# Fitting a helical minibinder to a bacterial PAS domain

A phenylalanine on a strand of the target lay in a largely hydrophobic site, flanked by a helix, several loops and a scattering of charged side chains. The target was a PAS domain S-box-containing protein from Gammaproteobacteria, and a 92-residue minibinder covered the site with its second and third helices.

Target sequence: MSVSVVSAEVAIMSQLSLELFKQSIEKSLDIVLIMEANFEDVGGSTIVYVNQAFCDTFGFSKDEMIGKTPRMLQGEQTDKMTRMEIRVSLKQKKPLTSTILNYTKSGNPLWLDINIVPLEDDSGQVTHFFATERVISENL

Starting binder sequence: MAKRLTPEEKRQLNRKVARWKRRMARYGRRGNKRRILATFDEALRDLNETFERVDDPESQDFLYGLALKSFVANVQALYEARRERRRRARRR

A model of the two together, with the target as the first chain:
Amino acid sequence: MSVSVVSAEVAIMSQLSLELFKQSIEKSLDIVLIMEANFEDVGGSTIVYVNQAFCDTFGFSKDEMIGKTPRMLQGEQTDKMTRMEIRVSLKQKKPLTSTILNYTKSGNPLWLDINIVPLEDDSGQVTHFFATERVISENL
Amino acid sequence: MAKRLTPEEKRQLNRKVARWKRRMARYGRRGNKRRILATFDEALRDLNETFERVDDPESQDFLYGLALKSFVANVQALYEARRERRRRARRR
């Protein structure tokens, strides 16, 4: 389901290459999220897929995360300027990298290096965002 | 006998991925979507051949990471290719 949202970029791949790619998303030790873009509400892009590394790291199940927004992972200590810069880049449909503070289900801090790229459909419209993340610190 | 990646093989794979990423970025700056996609498919076929020769979890995790990095580079290059095509259209 979720991997199909990257179809424009994978449309010419062999079946074997596609299978490796799908396994790489789900089984990677890097955290992966896919979000449906919502340009009417900048912070309202909803999660449609998380991989197992996300679930293991954050302590949420896949079912708990589908339909939620990444805002739920932030807290009072999350830098407001960083949040704004991310939202501006997503609104501009630009790839971005950033470092941001998130929290696990249990409330433990996670400092993340994030890399978000927009995914386009065949008409060139950005429909989704593909995010990879790496934990760089578990302390405030 | 189980096959795992040696440190030298990992270094060689890192160099290959870096080269594929540079090629895709160059094609992106030139607006060449077709070559970006062909380069990405080449990278995944090569990584898949290696994946089929290893069976230890650490080597597999390494290869999954390279495939994911290659995909992100592919999407970034496609974004740049689209921007370059738009610039050319506006200049006409």

All structures, and every verdict on whether a change helped, hurt or made no difference, were computed rather than measured. Each design was made from, and compared with, the best one up to that point, called the parent sequence.

## The middle of helix 2 and the far end of helix 3

The first design carried D41I, at a helix 2 aspartate that only grazed target residues I12, M13, S14 and S17. It was predicted to bind far worse, and the change was dropped. No reliable pose emerged, so there were no new contacts to examine. A branched hydrocarbon may have been a poor substitute for a polar group beside the target's serines and loop backbone.

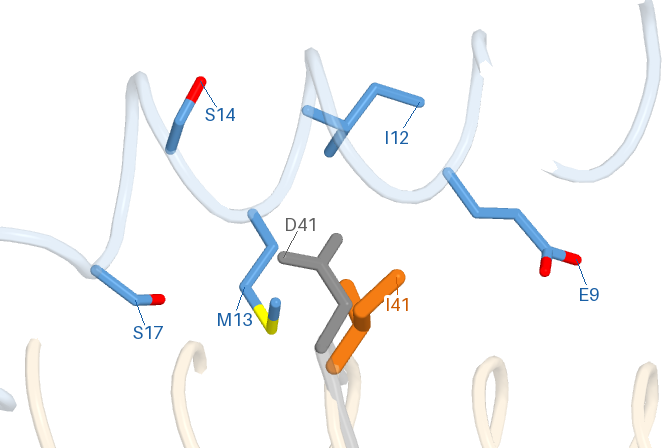
D41I beside target residues E9, I12, M13, S14 and S17, with the old side chain in gray, the new one in orange and the target's residues in blue. The close-ups each come from a single predicted structure, whose polar contacts are dashed; the text counts only contacts that most of the models share.

The next design combined N48G in helix 2 with Y79W in helix 3. The asparagine had rested against target L16, and the tyrosine against target K94 and P95. This pair was predicted to bind better, and both changes entered the parent sequence. G48 merely brushed target L20, while W79 kept the tyrosine's contacts, reached target P118 and hydrogen-bonded to the backbone of target K93. Binder V72 also met target F130. The broad indole plausibly suited this proline-bearing surface, but the design could not separate its effect from that of the glycine.

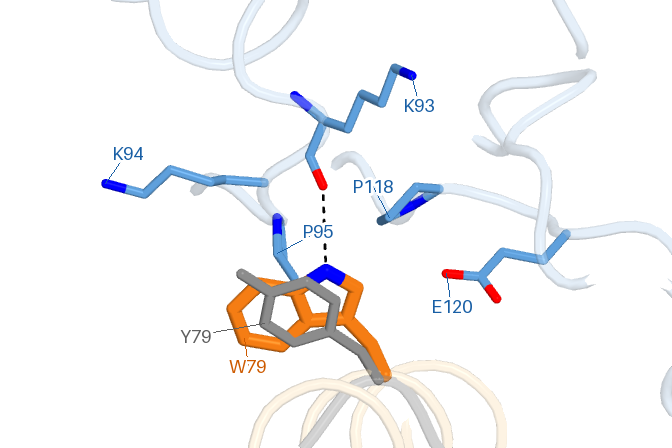
Y79W with target residues K93, K94, P95, P118 and E120.

In the new parent sequence, binder D41 formed a hydrogen bond with the backbone of target S14. The change D41S gave a design that was predicted to bind worse and was set aside. Serine found no lasting partner, binder L44 lost target M13, and binder F71 lost target V6. Although polar, serine was probably too short to stand in for the carboxylate.

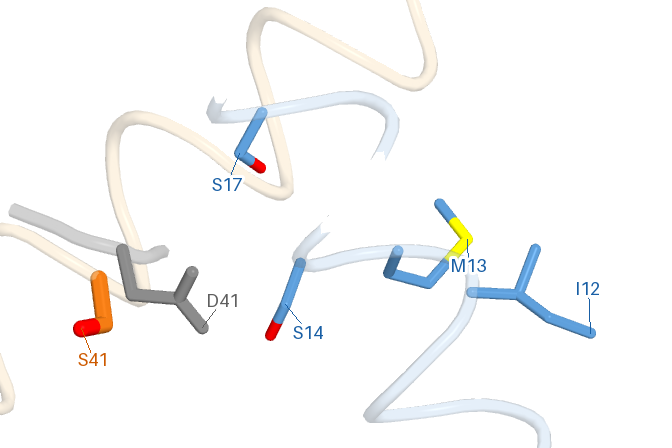
D41S with target residues I12, M13, S14 and S17.

D41G removed the side chain that bonded to target S14 altogether. Predicted binding was far worse, and the complex could not be modelled with confidence. Glycine offers no replacement for that bond and also tends to loosen a helix. With isoleucine, serine and glycine all disfavored, the position seemed to need the reach or charge of aspartate, which stayed.

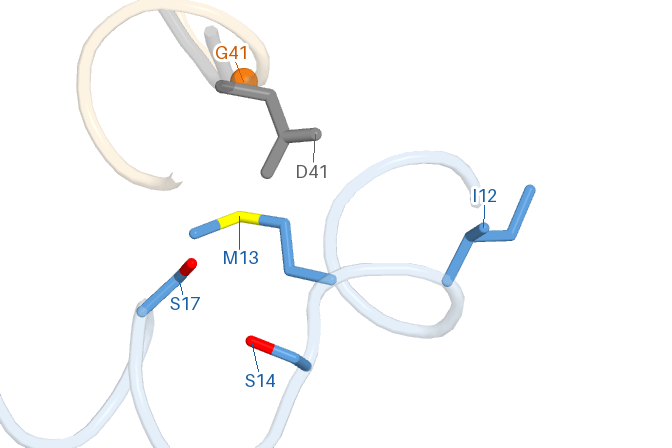
D41G with target residues I12, M13, S14 and S17.

R83Q replaced a helix 3 arginine that had no persistent contact with the target. The design was predicted to bind better and became the parent sequence. The glutamine had no persistent contact either. Elsewhere, binder L44 gained target L20, binder F71 gained target E9, and binder D61 bonded to the backbone of target L29, while binder V72 left target F130. The effect was presumably indirect, since contacts at position 83 did not explain it.

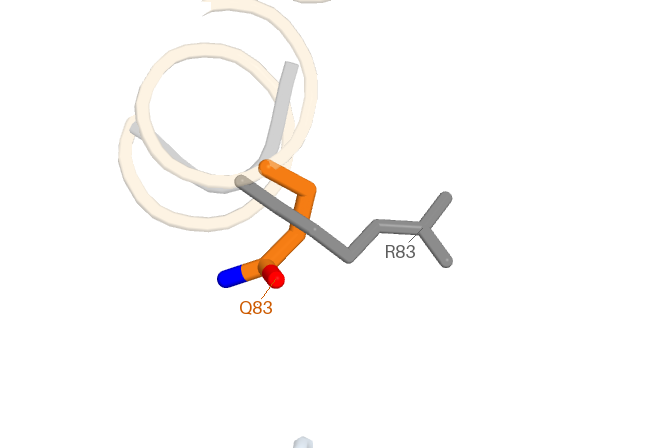
R83Q, with no target residue near enough to be drawn.

## The hydrophobic face and the rim at target E9

R45H and L68R were made together. Binder R45 had shared a backbone hydrogen bond with target S17, and binder L68 had nestled among target S24, I25, V32 and F130. The design was predicted to bind far worse, and neither change was kept. It yielded no dependable pose. Forcing a long, charged side chain into a mostly nonpolar hollow was a likely cause, although the histidine could also have contributed.

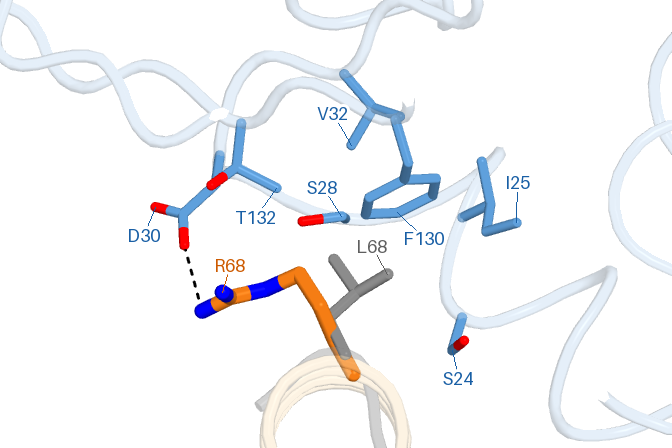
L68R among target residues including S24, I25, V32, F130 and T132.

L37V shortened a helix 2 leucine that lay against target E9 and I12. Binding was predicted to be worse, so leucine remained. The valine hardly reached E9. Binder L44 also lost target L20, and target E9 lost both its packing with binder V75 and a backbone hydrogen bond with binder N74. The longer leucine probably helped seat both helices at this rim.

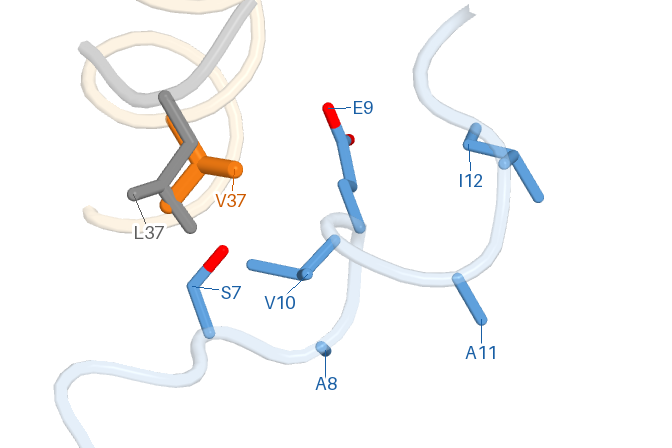
L37V beside the target segment from S7 to I12.

On helix 3, V75R altered a valine that touched target E9, V117 and L119. This design was predicted to bind better and took over as the parent sequence. The arginine formed a salt bridge with E9 while still lying against V117 and L119. Its hydrocarbon stem apparently served the nonpolar strand residues, and its charged tip the glutamate. Binder F51 gained target Q23. The improvement came even though binder L37 lost target I12, binder L44 lost target L20, and binder D41 lost its bond to target S14, which was therefore not indispensable.

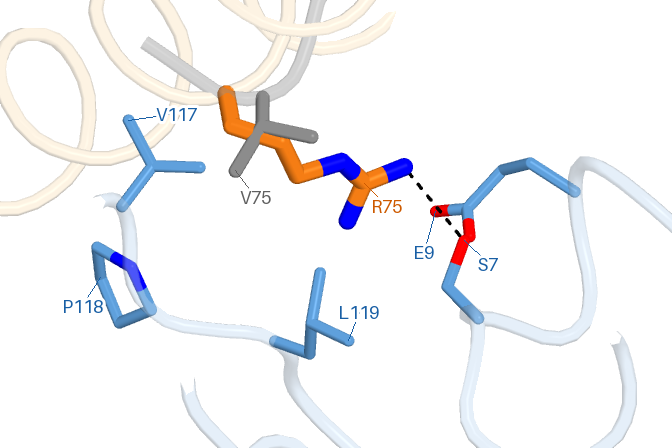
V75R with target residues S7, E9, V117, P118 and L119.

## The target helix and the loop beyond it

L47I exchanged a helix 2 leucine, in only glancing contact with target L20, for its isomer. The design was predicted to bind about as well as the parent sequence, which was retained. Isoleucine settled against L20 and binder V72 regained target F130, but binder A67 lost L20 and binder F51 lost target Q23. The gains and losses may simply have cancelled.

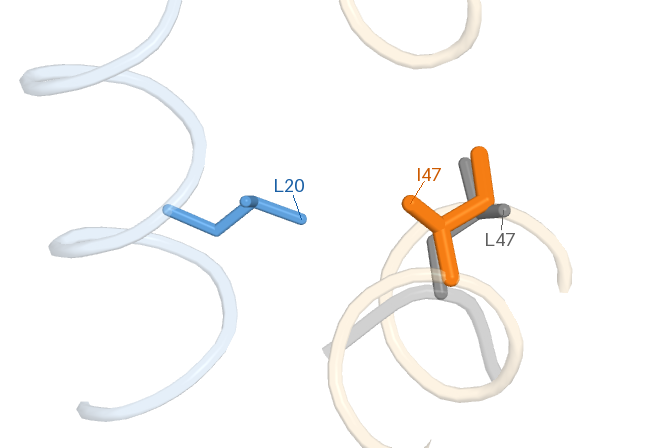
L47I next to target residue L20.

Binder D61, on helix 3, leaned on target L29 and hydrogen-bonded to its backbone. With D61S, the design was predicted to bind worse and was not carried forward. Serine still touched L29 but no longer made the bond. Because no other contact shifted, that bond was the most likely source of the difference.

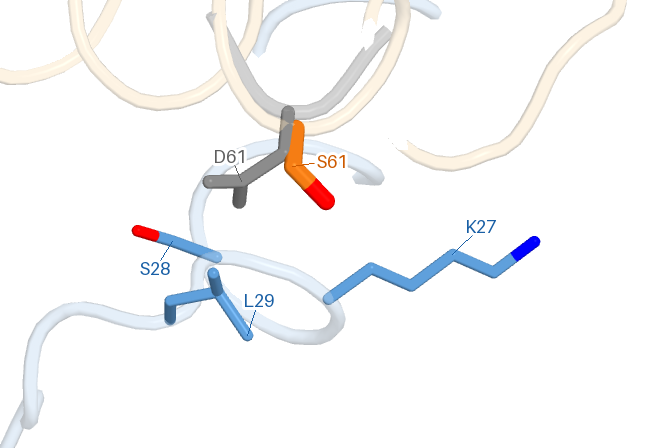
D61S with target residues K27, S28 and L29.

## Along the binding face of helix 3

F71I replaced a phenylalanine surrounded by target V6, F21, L119 and F130. The prediction was for far worse binding, and the change was discarded. Isoleucine kept F21 and F130 and picked up target I25, but fell short of V6 and L119. New packing elsewhere, including binder F40 against target F21, came with losses that included the bond from binder D61 to target L29. The aromatic ring seemed to span this pocket as a smaller, branched side chain could not.

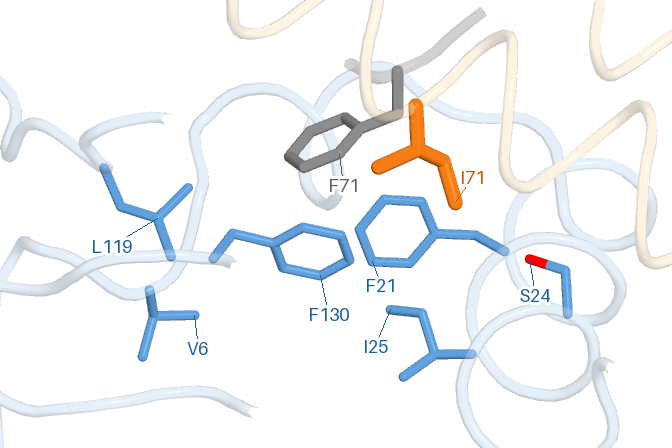
F71I among target residues V6, F21, S24, I25, L119 and F130.

W79Y restored the original tyrosine where tryptophan lay on target K94 and P95 and bonded to the backbone of target K93. Predicted binding was essentially unchanged, and the parent sequence kept W79. Tyrosine preserved the packing without the bond, and binder F51 lost target Q23. Either ring thus appeared adequate. The earlier gain from the paired changes may have owed something to N48G, though that change was never tested alone and the surrounding sequence had since altered.

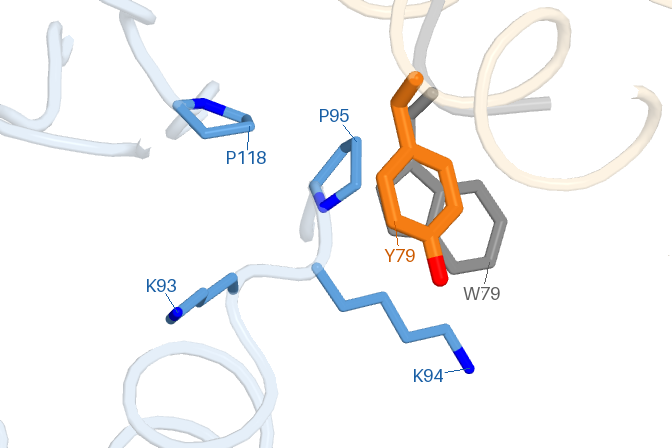
W79Y with target residues K93, K94, P95 and P118.

R82D reversed the charge of an arginine that lay against target E120 in a salt bridge. The design was predicted to bind about equally well, and the arginine stayed. The aspartate placed a negative charge near E120, which would ordinarily be unfavorable, so the contacts did not account for the result. Water may have screened the charges at this end of the interface.

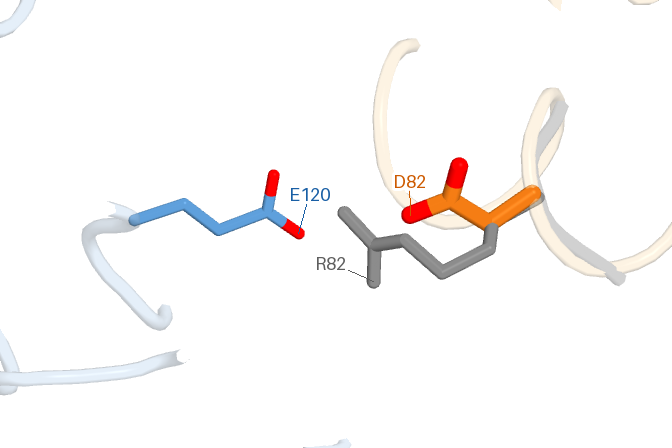
R82D next to target residue E120.

F71V put valine in place of the ring that contacted target V6, F21, L119 and F130. This design was predicted to bind far worse and was rejected. Like isoleucine, valine retained F21 and F130 but missed V6 and L119. Binder F40, L68 and N74 gained contacts, while binder F51, D61 and Y64 lost some. Together, the two substitutions suggested that hydrophobicity alone was insufficient here and that the size and shape of phenylalanine mattered.

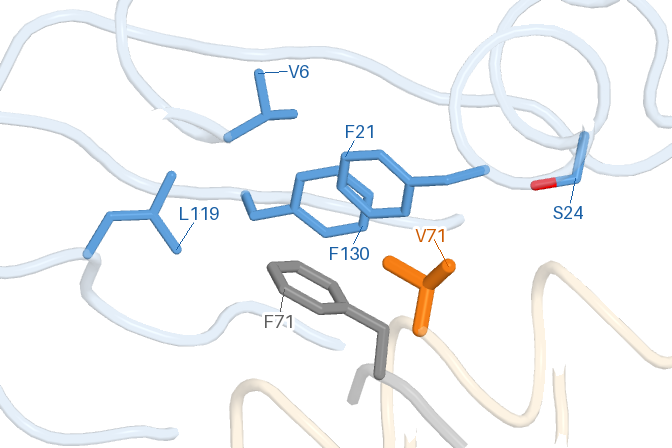
F71V among target residues V6, F21, S24, L119 and F130.

Y64Q changed a tyrosine that stretched across target L20, Q23, S24, K27 and S28 and hydrogen-bonded to Q23. Far worse binding was predicted, leaving the parent sequence as it was. Glutamine held on to S24 alone, and binder F71 slipped from target V6. Although glutamine can form hydrogen bonds, it probably lacked the broad, rigid surface needed to cover this stretch of the target helix.

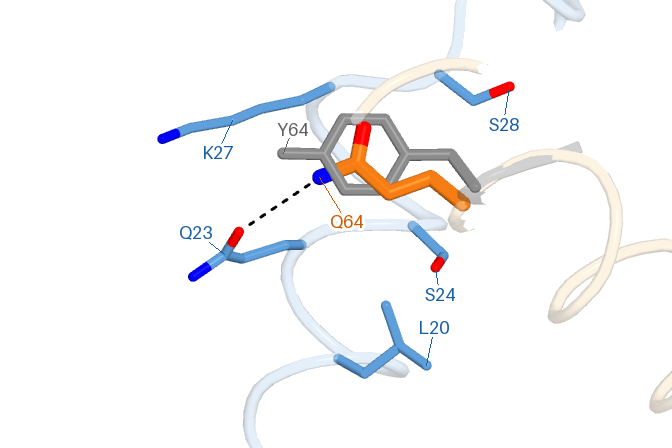
Y64Q with target residues L20, Q23, S24, K27 and S28.

Another design paired D61Y with F71I. The aspartate had touched and bonded to target L29, and the phenylalanine had sat among target V6, F21, L119 and F130. The combination was predicted to bind far worse and was dropped. Y61 touched L29 without the bond, and I71 reached only F21 and F130. Binder D41 gained a hydrogen bond to target S17, but binder F51, Y64 and L68 lost packing. F71I had been very damaging alone, so the tyrosine's share could not be judged, except that it provided no rescue.

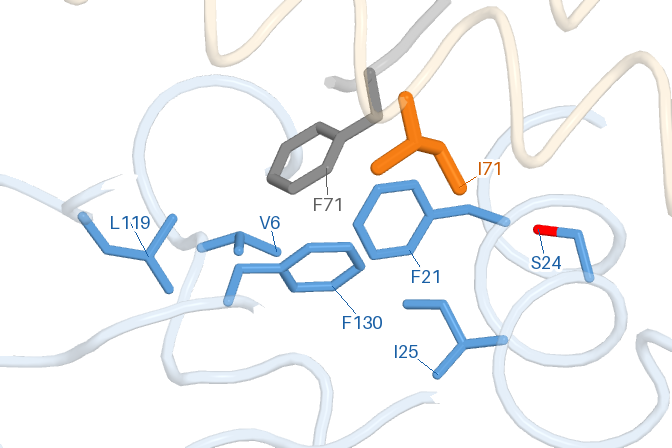
F71I with target residues V6, F21, S24, I25, L119 and F130.

E52V, in helix 2, was combined with R75Y. The glutamate had rested on target L16, while the arginine had bridged to target E9 and lain against target V117 and L119. The design was predicted to bind far worse, and neither change was adopted. V52 scarcely met L16, and Y75 touched the arginine's partners without a salt bridge. Binder V72 and W79 gained packing, but binder F51 lost target Q23 and binder D61 lost its bond to target L29. Losing the charge pair may have contributed, as may the ring's bulk or the reduced contact with L16.

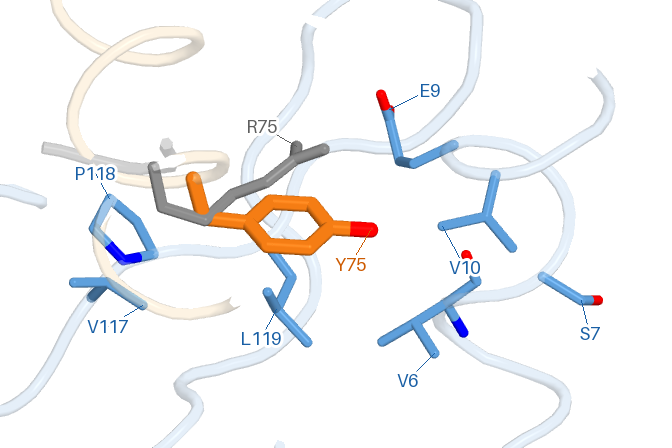
R75Y with target residues including V6, E9, V117, P118 and L119.

## The interface as a whole

The best design was the parent sequence established by V75R, which also carried N48G, Y79W and R83Q. It was predicted to bind far better than the starting binder, and its interface was modelled with confidence.

Final binder sequence: MAKRLTPEEKRQLNRKVARWKRRMARYGRRGNKRRILATFDEALRDLGETFERVDDPESQDFLYGLALKSFVANRQALWEARQERRRRARRR

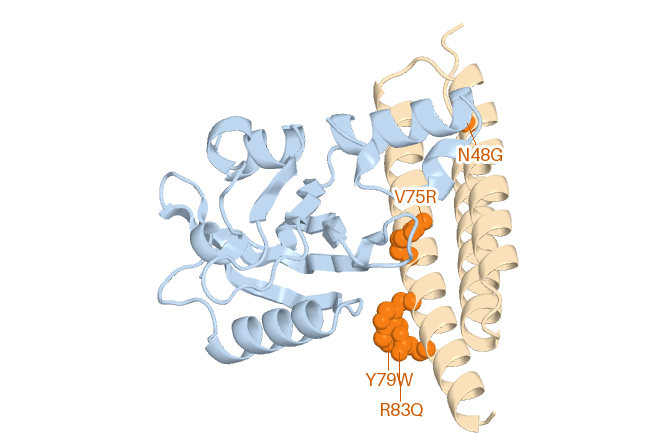
The whole final complex, with the target in pale blue, the binder in pale orange and the side chains that differ from the start as orange spheres.

The predictions favored a binder anchored by aromatic residues on helix 3: phenylalanine at 71 to span target V6, F21, L119 and F130, and tyrosine at 64 to cover the target helix and bond to its Q23. Between them, binder L68 met target I25 and F130 and probably needed to remain nonpolar, although it was changed only as part of a pair. Around this core, the preferred residues were arginine at 75 to pair with target E9, aspartate at 61 to bond to the backbone of target L29, leucine at 37 to reach the rim, and aspartate at 41.

Other binder positions were more forgiving. Tyrosine or tryptophan served at 79, leucine or isoleucine at 47, and arginine or aspartate at 82, while glutamine was favored at 83 with no direct contact to explain it. The predictions argued against replacing the rings at 64 and 71 with smaller side chains, shortening the residues at 37 and 61, giving up the aspartate at 41 and, less certainly, placing a charge at 68 or a bulky neutral ring at 75.